The target is the flagellar protein FliT from Aliamphritea: MIDALRKILQLSEQILEAAEAQNWQAVETLQQQRELASEETKLTDVPQDKDTSLQAEDLIRHISQIDEKSLVLIEANRQELIKEKLQSNKRNKMARAYQNQPKY

The starting binder is a nanobody, numbered sequentially along its chain: EVQLQESGGGLVQAGGSLRLSCAASGRTSILKAMGWFRQAPGKEREFVAEIFLGIGVTYYADSVKGRFTISRDNAKNTVYLQMNSLKPEDTAVYYCAARDGFFSRYDYWGQGTQVTVSS

The two are predicted to dock like this:
Amino acid sequence: MIDALRKILQLSEQILEAAEAQNWQAVETLQQQRELASEETKLTDVPQDKDTSLQAEDLIRHISQIDEKSLVLIEANRQELIKEKLQSNKRNKMARAYQNQPKY
Amino acid sequence: EVQLQESGGGLVQAGGSLRLSCAASGRTSILKAMGWFRQAPGKEREFVAEIFLGIGVTYYADSVKGRFTISRDNAKNTVYLQMNSLKPEDTAVYYCAARDGFFSRYDYWGQGTQVTVSS
């Protein structure tokens, strides 16, 4: 369990770094790798000893915090792409209207 | 096979409170986390809250932090979402979801329960 969670943490950190660098292809590839690592946790049980439980708790909290940051950046990029598409549509509509009106 | 059943949705005034429940049945021992998602009309489904089973770690979307609390009754295989200080923008269908890896996809979903917050 701990080794799988550390692998997930490393991938989550790499996803955040890629999102900060606006490398969206790397984000997609790393998300696929993280999903494979997450599949490894399906066979693990919650640890019984206190030290392992505390390590797992710290890893889970850290992964979740990184994921929140990554999601903010990923969603901001998605919204920016939507905005640029709408602005491009507005420019095309305005250009057609300008072509149909006499110049002052 | 895991089955999830939500309950507790309804109509509530802004500023009010509501408590959702999700009862899990079937092979519930395989579950690593349970959580809540919501979907407003015309919007994408969004994460609300999650609890990691056994460890008890919770996580919340920023939009609900301080207002919503996720908890679990281990004896009943039931997860709760206490929703306080409700706003009209909290209006959505709320879905219970579960996953059998700690950060795997959520593969198990309930049918959803409507929450409507009037202004």

All structures and binding effects here come from computer modelling, and none has been measured.

Briefly, what do L53Y and F103M do to predicted binding? They impair it badly. Binder L53, in CDR2, has no lasting target contact, whereas F103, in CDR3, nestles among the target's L5, I8, I60 and I63. The mutant cannot be placed reliably, and although losing that ring is a plausible cause, the two swaps cannot be separated.

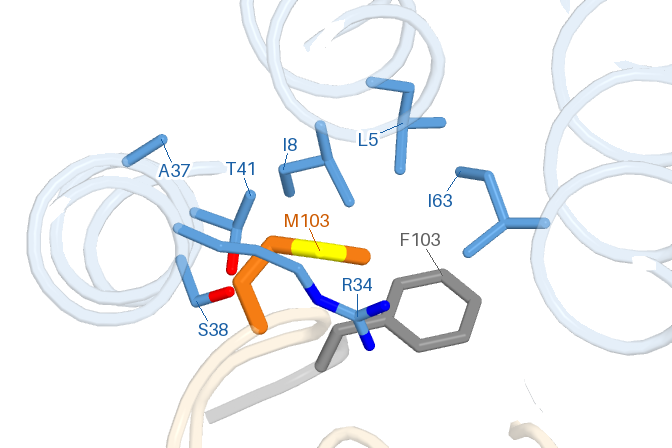
F103->M overlaid on the earlier pose near target L5, I8 and I63, with the old side chain gray, the new one orange and target residues blue. In every panel, a dashed line is a polar contact in that particular model; a bond that most other predictions lack is treated as absent in the text.

Does F102->M in CDR3 improve predicted recognition of the target? Yes, greatly, and this mutant becomes the best design so far. Like phenylalanine, methionine touches the target's M1, L5, T41 and I60 and makes a backbone hydrogen bond to T41. Its flexible chain may fit this mostly nonpolar patch more comfortably. Elsewhere, binder K32 gains contact with target K42, and binder T58 a backbone hydrogen bond to target R61.

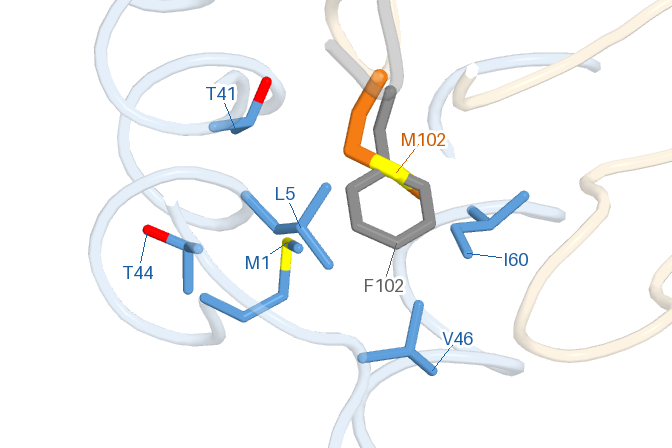
F102->M beside target M1, L5, T41 and I60.

Do L31->I, F52->I and M102->F make this a better binder? No, the prediction is for a far worse one. In CDR1, I31 only grazes target V46, while I52 in CDR2 still meets target I60 and F102 keeps methionine's partners. The binder shifts, and its K32 loses contact with target K42. Undoing the helpful methionine probably contributes, but no swap is isolated here.

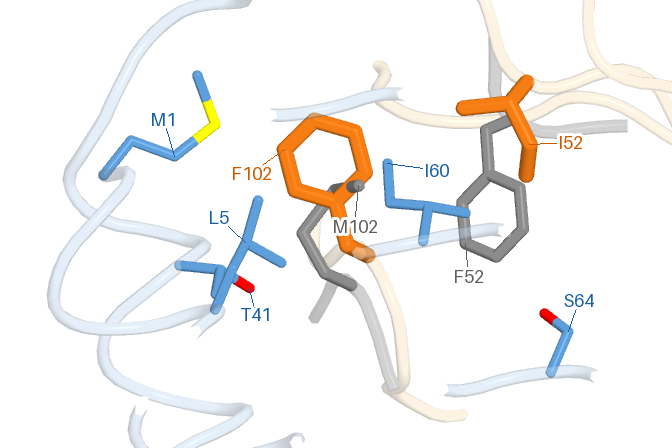
M102->F and F52->I with target M1, L5, T41 and I60.

Would R105->N in CDR3 strengthen the binder's grip? No, the modelled grip is much weaker. The arginine only brushes target E35 in the best design so far, and the mutant has no dependable placement. So light a contact explains little, though a long, positive side chain may be useful near that glutamate.

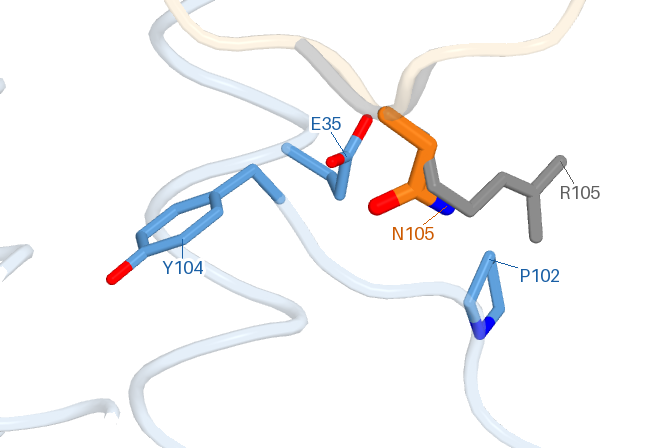
R105->N laid onto the earlier pose near target E35.

Does the mutant with L53->V, V57->Y and D100->E retain less predicted affinity than the best design so far? No, it holds more, and all three swaps are carried forward. In CDR2, V53 just reaches target V46, and Y57 offers a broader surface to valine's old partners, the target's E57, I60 and R61. In CDR3, E100 still lies against target K42 but lacks aspartate's salt bridge. The binder shifts, its K32 meeting target V46 and its K65 forming a salt bridge with target E68. The credit belongs to the set.

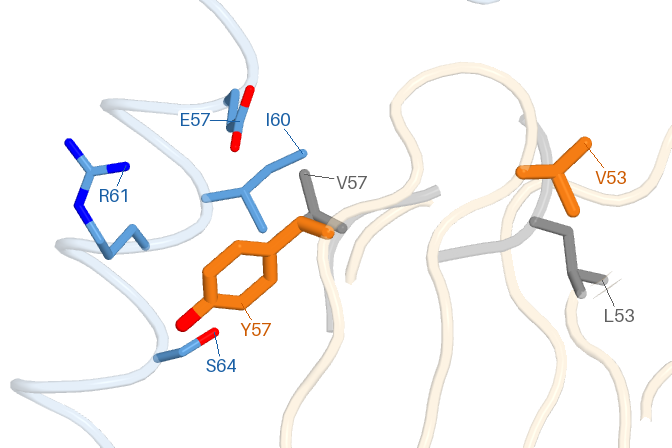
V57->Y and L53->V, with target E57, I60 and R61.

Could D107->S in CDR3 give the binder a tighter hold? No, the computed hold is far looser, with no convincing bound arrangement. The aspartate forms a salt bridge with target K42, which a short, neutral serine cannot replace. That loss may matter in this particular design, without making the bridge a general requirement.

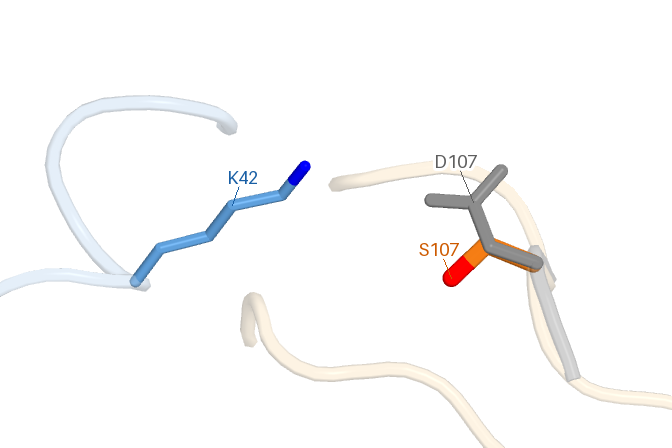
D107->S superimposed on the earlier pose beside target K42.

In short, how does Y57->W affect predicted binding? It impairs it severely. The binder's tyrosine rests along the helix bearing target E57, I60 and R61, but with tryptophan the binder's position becomes uncertain. The double ring may be too bulky to lie there in the same way.

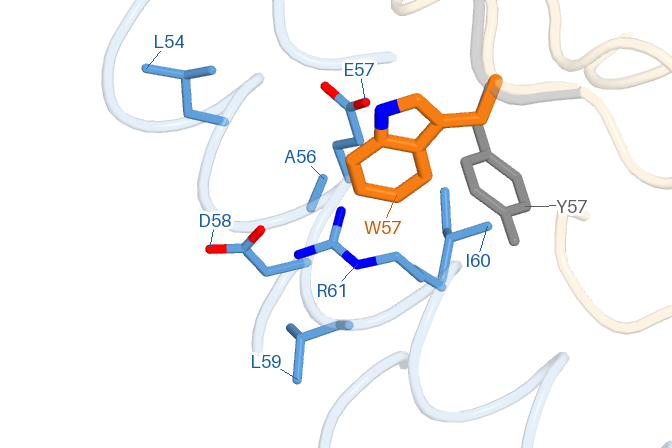
Y57->W set onto the earlier pose by target E57, I60 and R61.

Do Y57->V, E100->R and M102->F confer better recognition? No, predicted recognition is about the same, and the swaps are not kept. Binder V57 keeps tyrosine's partners, R100 leaves target K42 for a salt bridge with target E39, and F102 retains only target I60. As the binder shifts, its K32 loses hydrogen bonds to the target's backbone, while its framework R45 pairs with target E75. The gains may offset the losses.

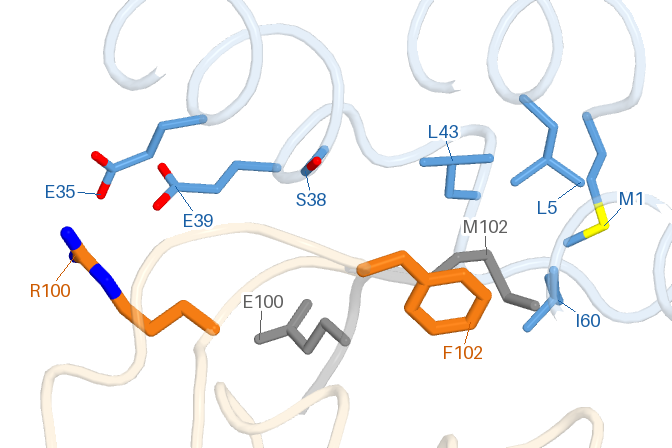
M102->F and E100->R, with target E39 and I60 among the residues shown.

Does F52->L make the nanobody a better binder? No, it is expected to be much worse. The binder's phenylalanine leans on target I60, and the leucine mutant finds no trustworthy position. Leucine is also hydrophobic, so the ring's size or flat shape seems to matter.

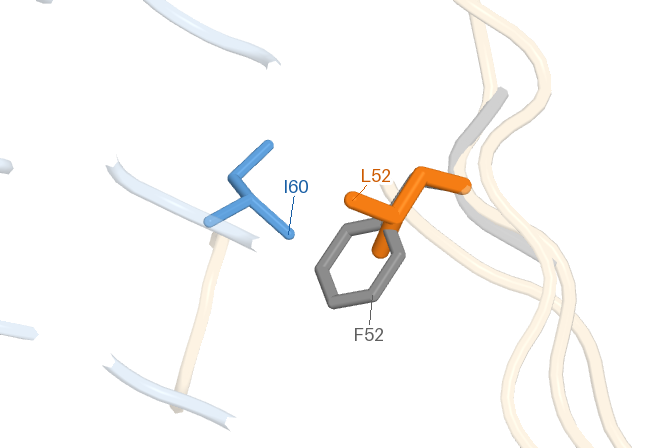
F52->L overlaid on the earlier pose next to target I60.

Would R105->K firm up the grip on the target? No, modelled binding stays roughly where it was, and arginine stays. The binder's lysine skims target E35 just as arginine does. Given the result with asparagine, this suggests that length or positive charge counts for more than arginine's particular tip.

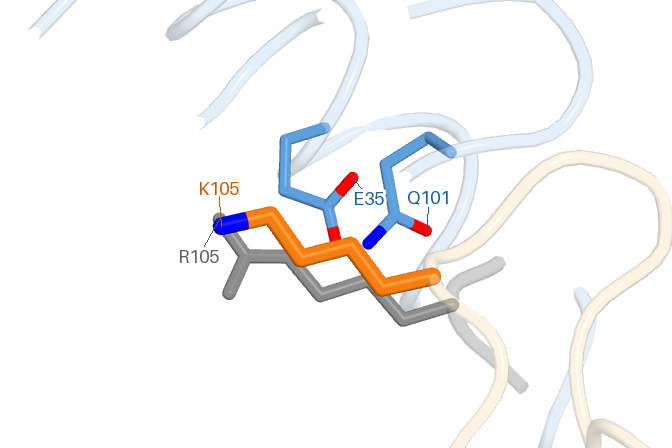
R105->K near target E35.

Does the mutant with I55->P, Y57->W and F103->I retain less predicted affinity? Yes, much less. Binder I55, in CDR2, touches the target's V46, E57 and I60, but proline keeps only V46. W57 hydrogen-bonds to target E57 but leaves target R61, while I103 keeps phenylalanine's nonpolar partners. The binder moves, and its Y59 loses contacts with target S64 and E68. Tryptophan is already costly alone, so the other two swaps are hard to judge.

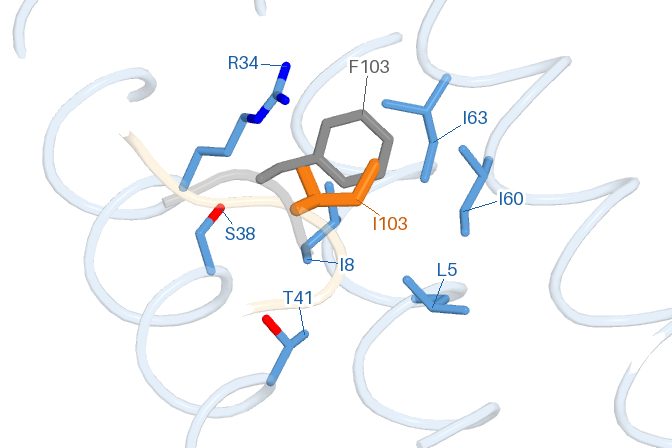
F103->I among target L5, I8, I60 and I63.

Could F103->Y tighten the hold? No, the predicted hold is far looser, and the mutant cannot be positioned with confidence. The binder's phenylalanine sits among the target's L5, I8, I60 and I63. Tyrosine adds only a hydroxyl, which probably lacks room or a hydrogen-bonding partner in such greasy surroundings.

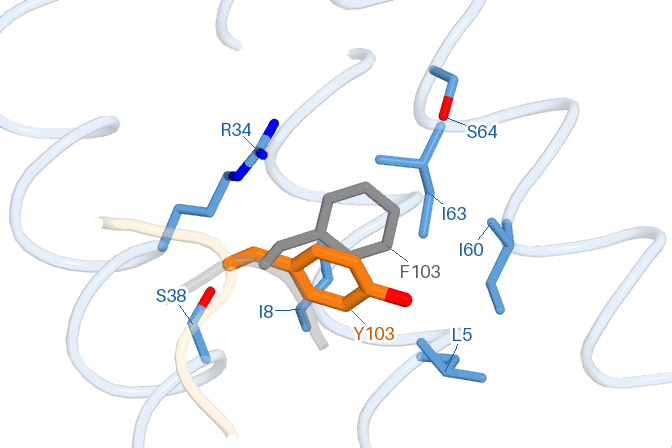
F103->Y laid onto the earlier pose among target L5, I8, I60 and I63.

Briefly, what about F52->Y and binding? There is essentially no predicted effect, so phenylalanine stays. The binder's tyrosine preserves both the ring and its contact with target I60. Unlike binder position 103, this site apparently has room for a hydroxyl.

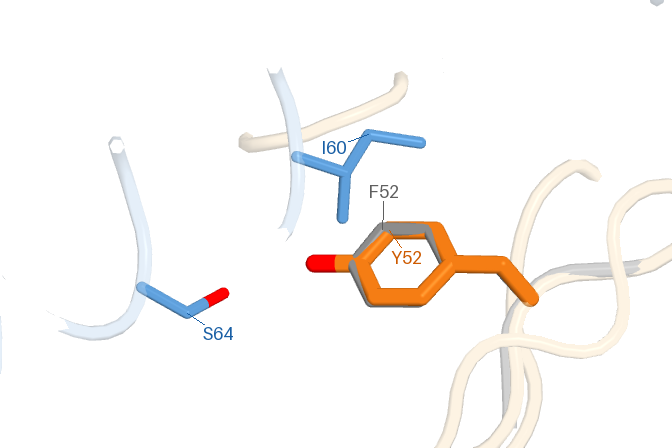
F52->Y beside target I60 and S64.

Do Y59->N and D107->S confer improved recognition? Yes, predicted recognition improves, and this pair joins the best design so far. Binder Y59, at the end of CDR2, lies against target S64 and E68 and hydrogen-bonds to E68, whereas the smaller asparagine hydrogen-bonds to S64. S107 gives up the salt bridge with target K42. Binder F103 gains contact with target R34, and binder R105 a backbone hydrogen bond to target E35. Since D107->S alone is so harmful, asparagine evidently changes its effect, perhaps by letting the binder settle differently. Y59->N is not tested alone.

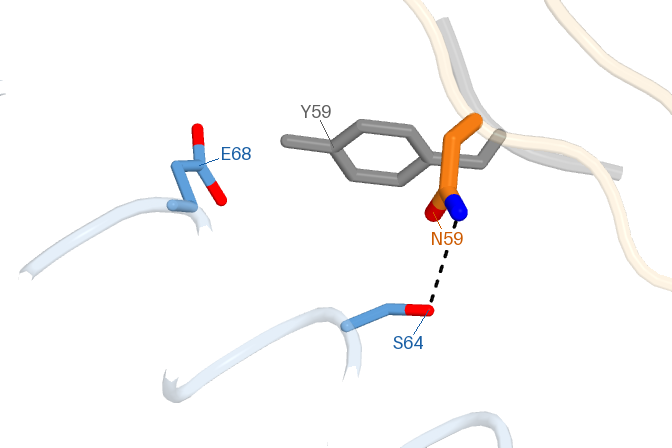
Y59->N with target S64 and E68.

Do F52->W and S104->T make a better binder? No, a much worse one in the model. Binder W52 still touches target I60, and T104 in CDR3 presses against target S38 and E39, where serine only grazes E35 and S38. However, binder I55 loses target V46 and I60, and binder R105 loses its hydrogen bond to target E35. Either larger side chain could be displacing its neighbours.

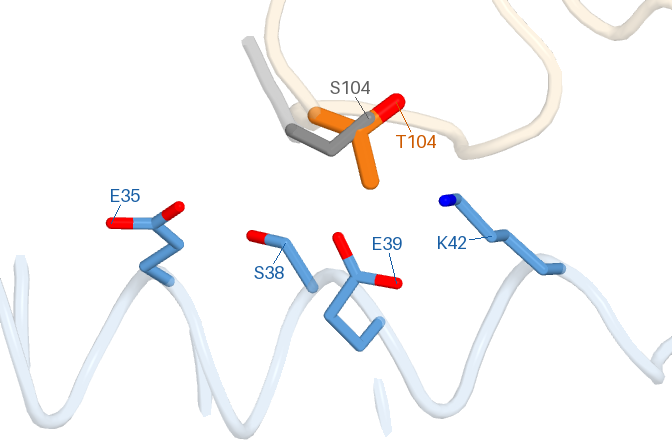
S104->T near target E35, S38 and E39.

Would V53->I, M102->L and F103->Y strengthen the grip? No, they weaken the predicted grip sharply. Binder I53, like valine, hardly reaches target V46, but L102 loses target I60, and Y103 loses target L5 and I60. Binder K32 and I55 also part from target V46. The thinner hydrophobic contact fits the earlier trouble with tyrosine at 103, though all three swaps may contribute.

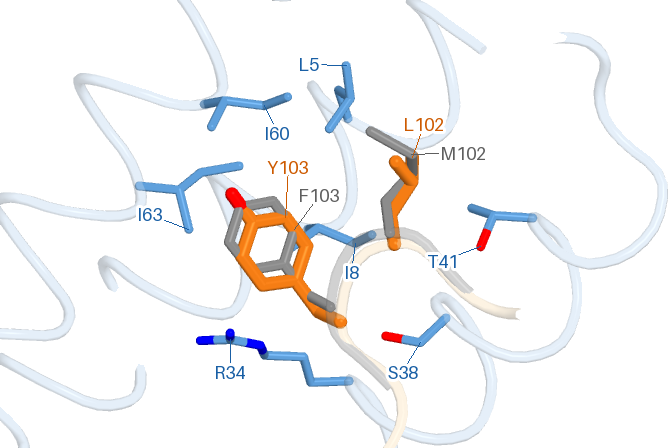
F103->Y and M102->L around target L5, I8, T41 and I60.

Does the I55->L mutant retain less affinity than the best design so far? Yes, it is predicted to retain far less, and no reliable complex emerges. The binder's isoleucine fits against the target's V46, E57 and I60. Leucine is the same size but branches farther from the backbone, so shape is the likely issue.

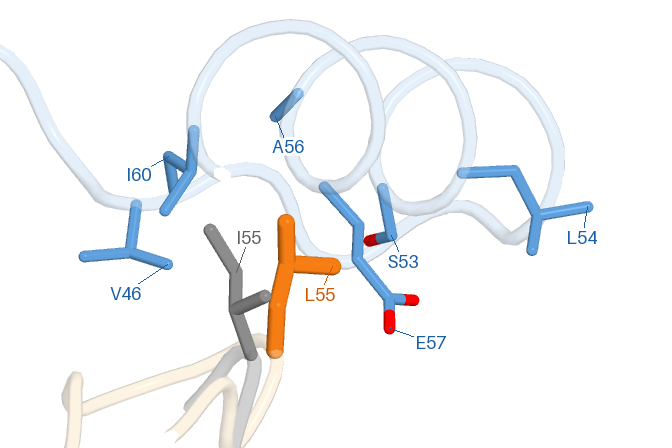
I55->L superimposed on the earlier pose near target V46, E57 and I60.

The best design overall carries L53->V, V57->Y, Y59->N, D100->E, F102->M and D107->S. It has a confidently modelled interface and is predicted to bind far better than the starting nanobody.

Its sequence is: EVQLQESGGGLVQAGGSLRLSCAASGRTSILKAMGWFRQAPGKEREFVAEIFVGIGYTNYADSVKGRFTISRDNAKNTVYLQMNSLKPEDTAVYYCAAREGMFSRYSYWGQGTQVTVSS

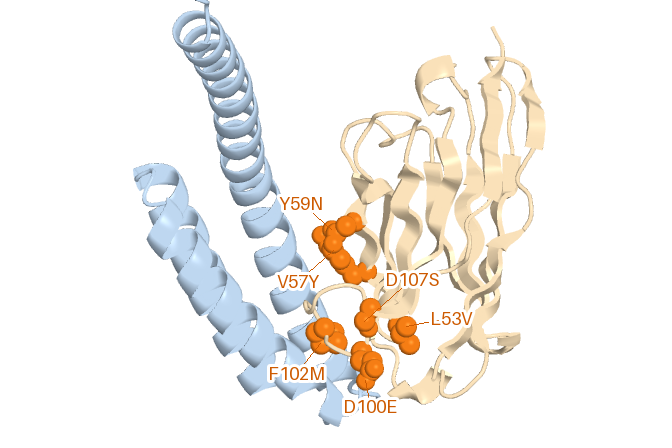
The final complex, with the target pale blue, the binder pale orange and the side chains that differ from the start as orange spheres.

The predictions favor a binder that closely covers the target's hydrophobic patch of M1, L5, I8, I60 and I63. In the binder's CDR3, that means a flexible methionine at 102 and phenylalanine at 103. In CDR2, they favor a single aromatic ring at 52, isoleucine at 55 and, as part of a set of swaps, tyrosine at 57, all touching target I60.

Around this core, the favored design has binder K32 hydrogen-bonding to the backbone of target T41, K42 and T44, and framework E44 and K65 forming salt bridges with target R78 and E68, respectively, though none of these is varied. Binder position 105, near target E35, appears to want arginine or lysine. A small, polar asparagine at binder position 59 suits target S64 when paired with serine at 107.

In the binder, the predictions argue against tyrosine at 103, leucine at 52 or 55, tryptophan at 57, asparagine at 105, and serine at 107 without its partner swap. On this target, even a close chemical relative can be costly, so exact shape and the accompanying swaps deserve as much attention as charge or hydrophobicity.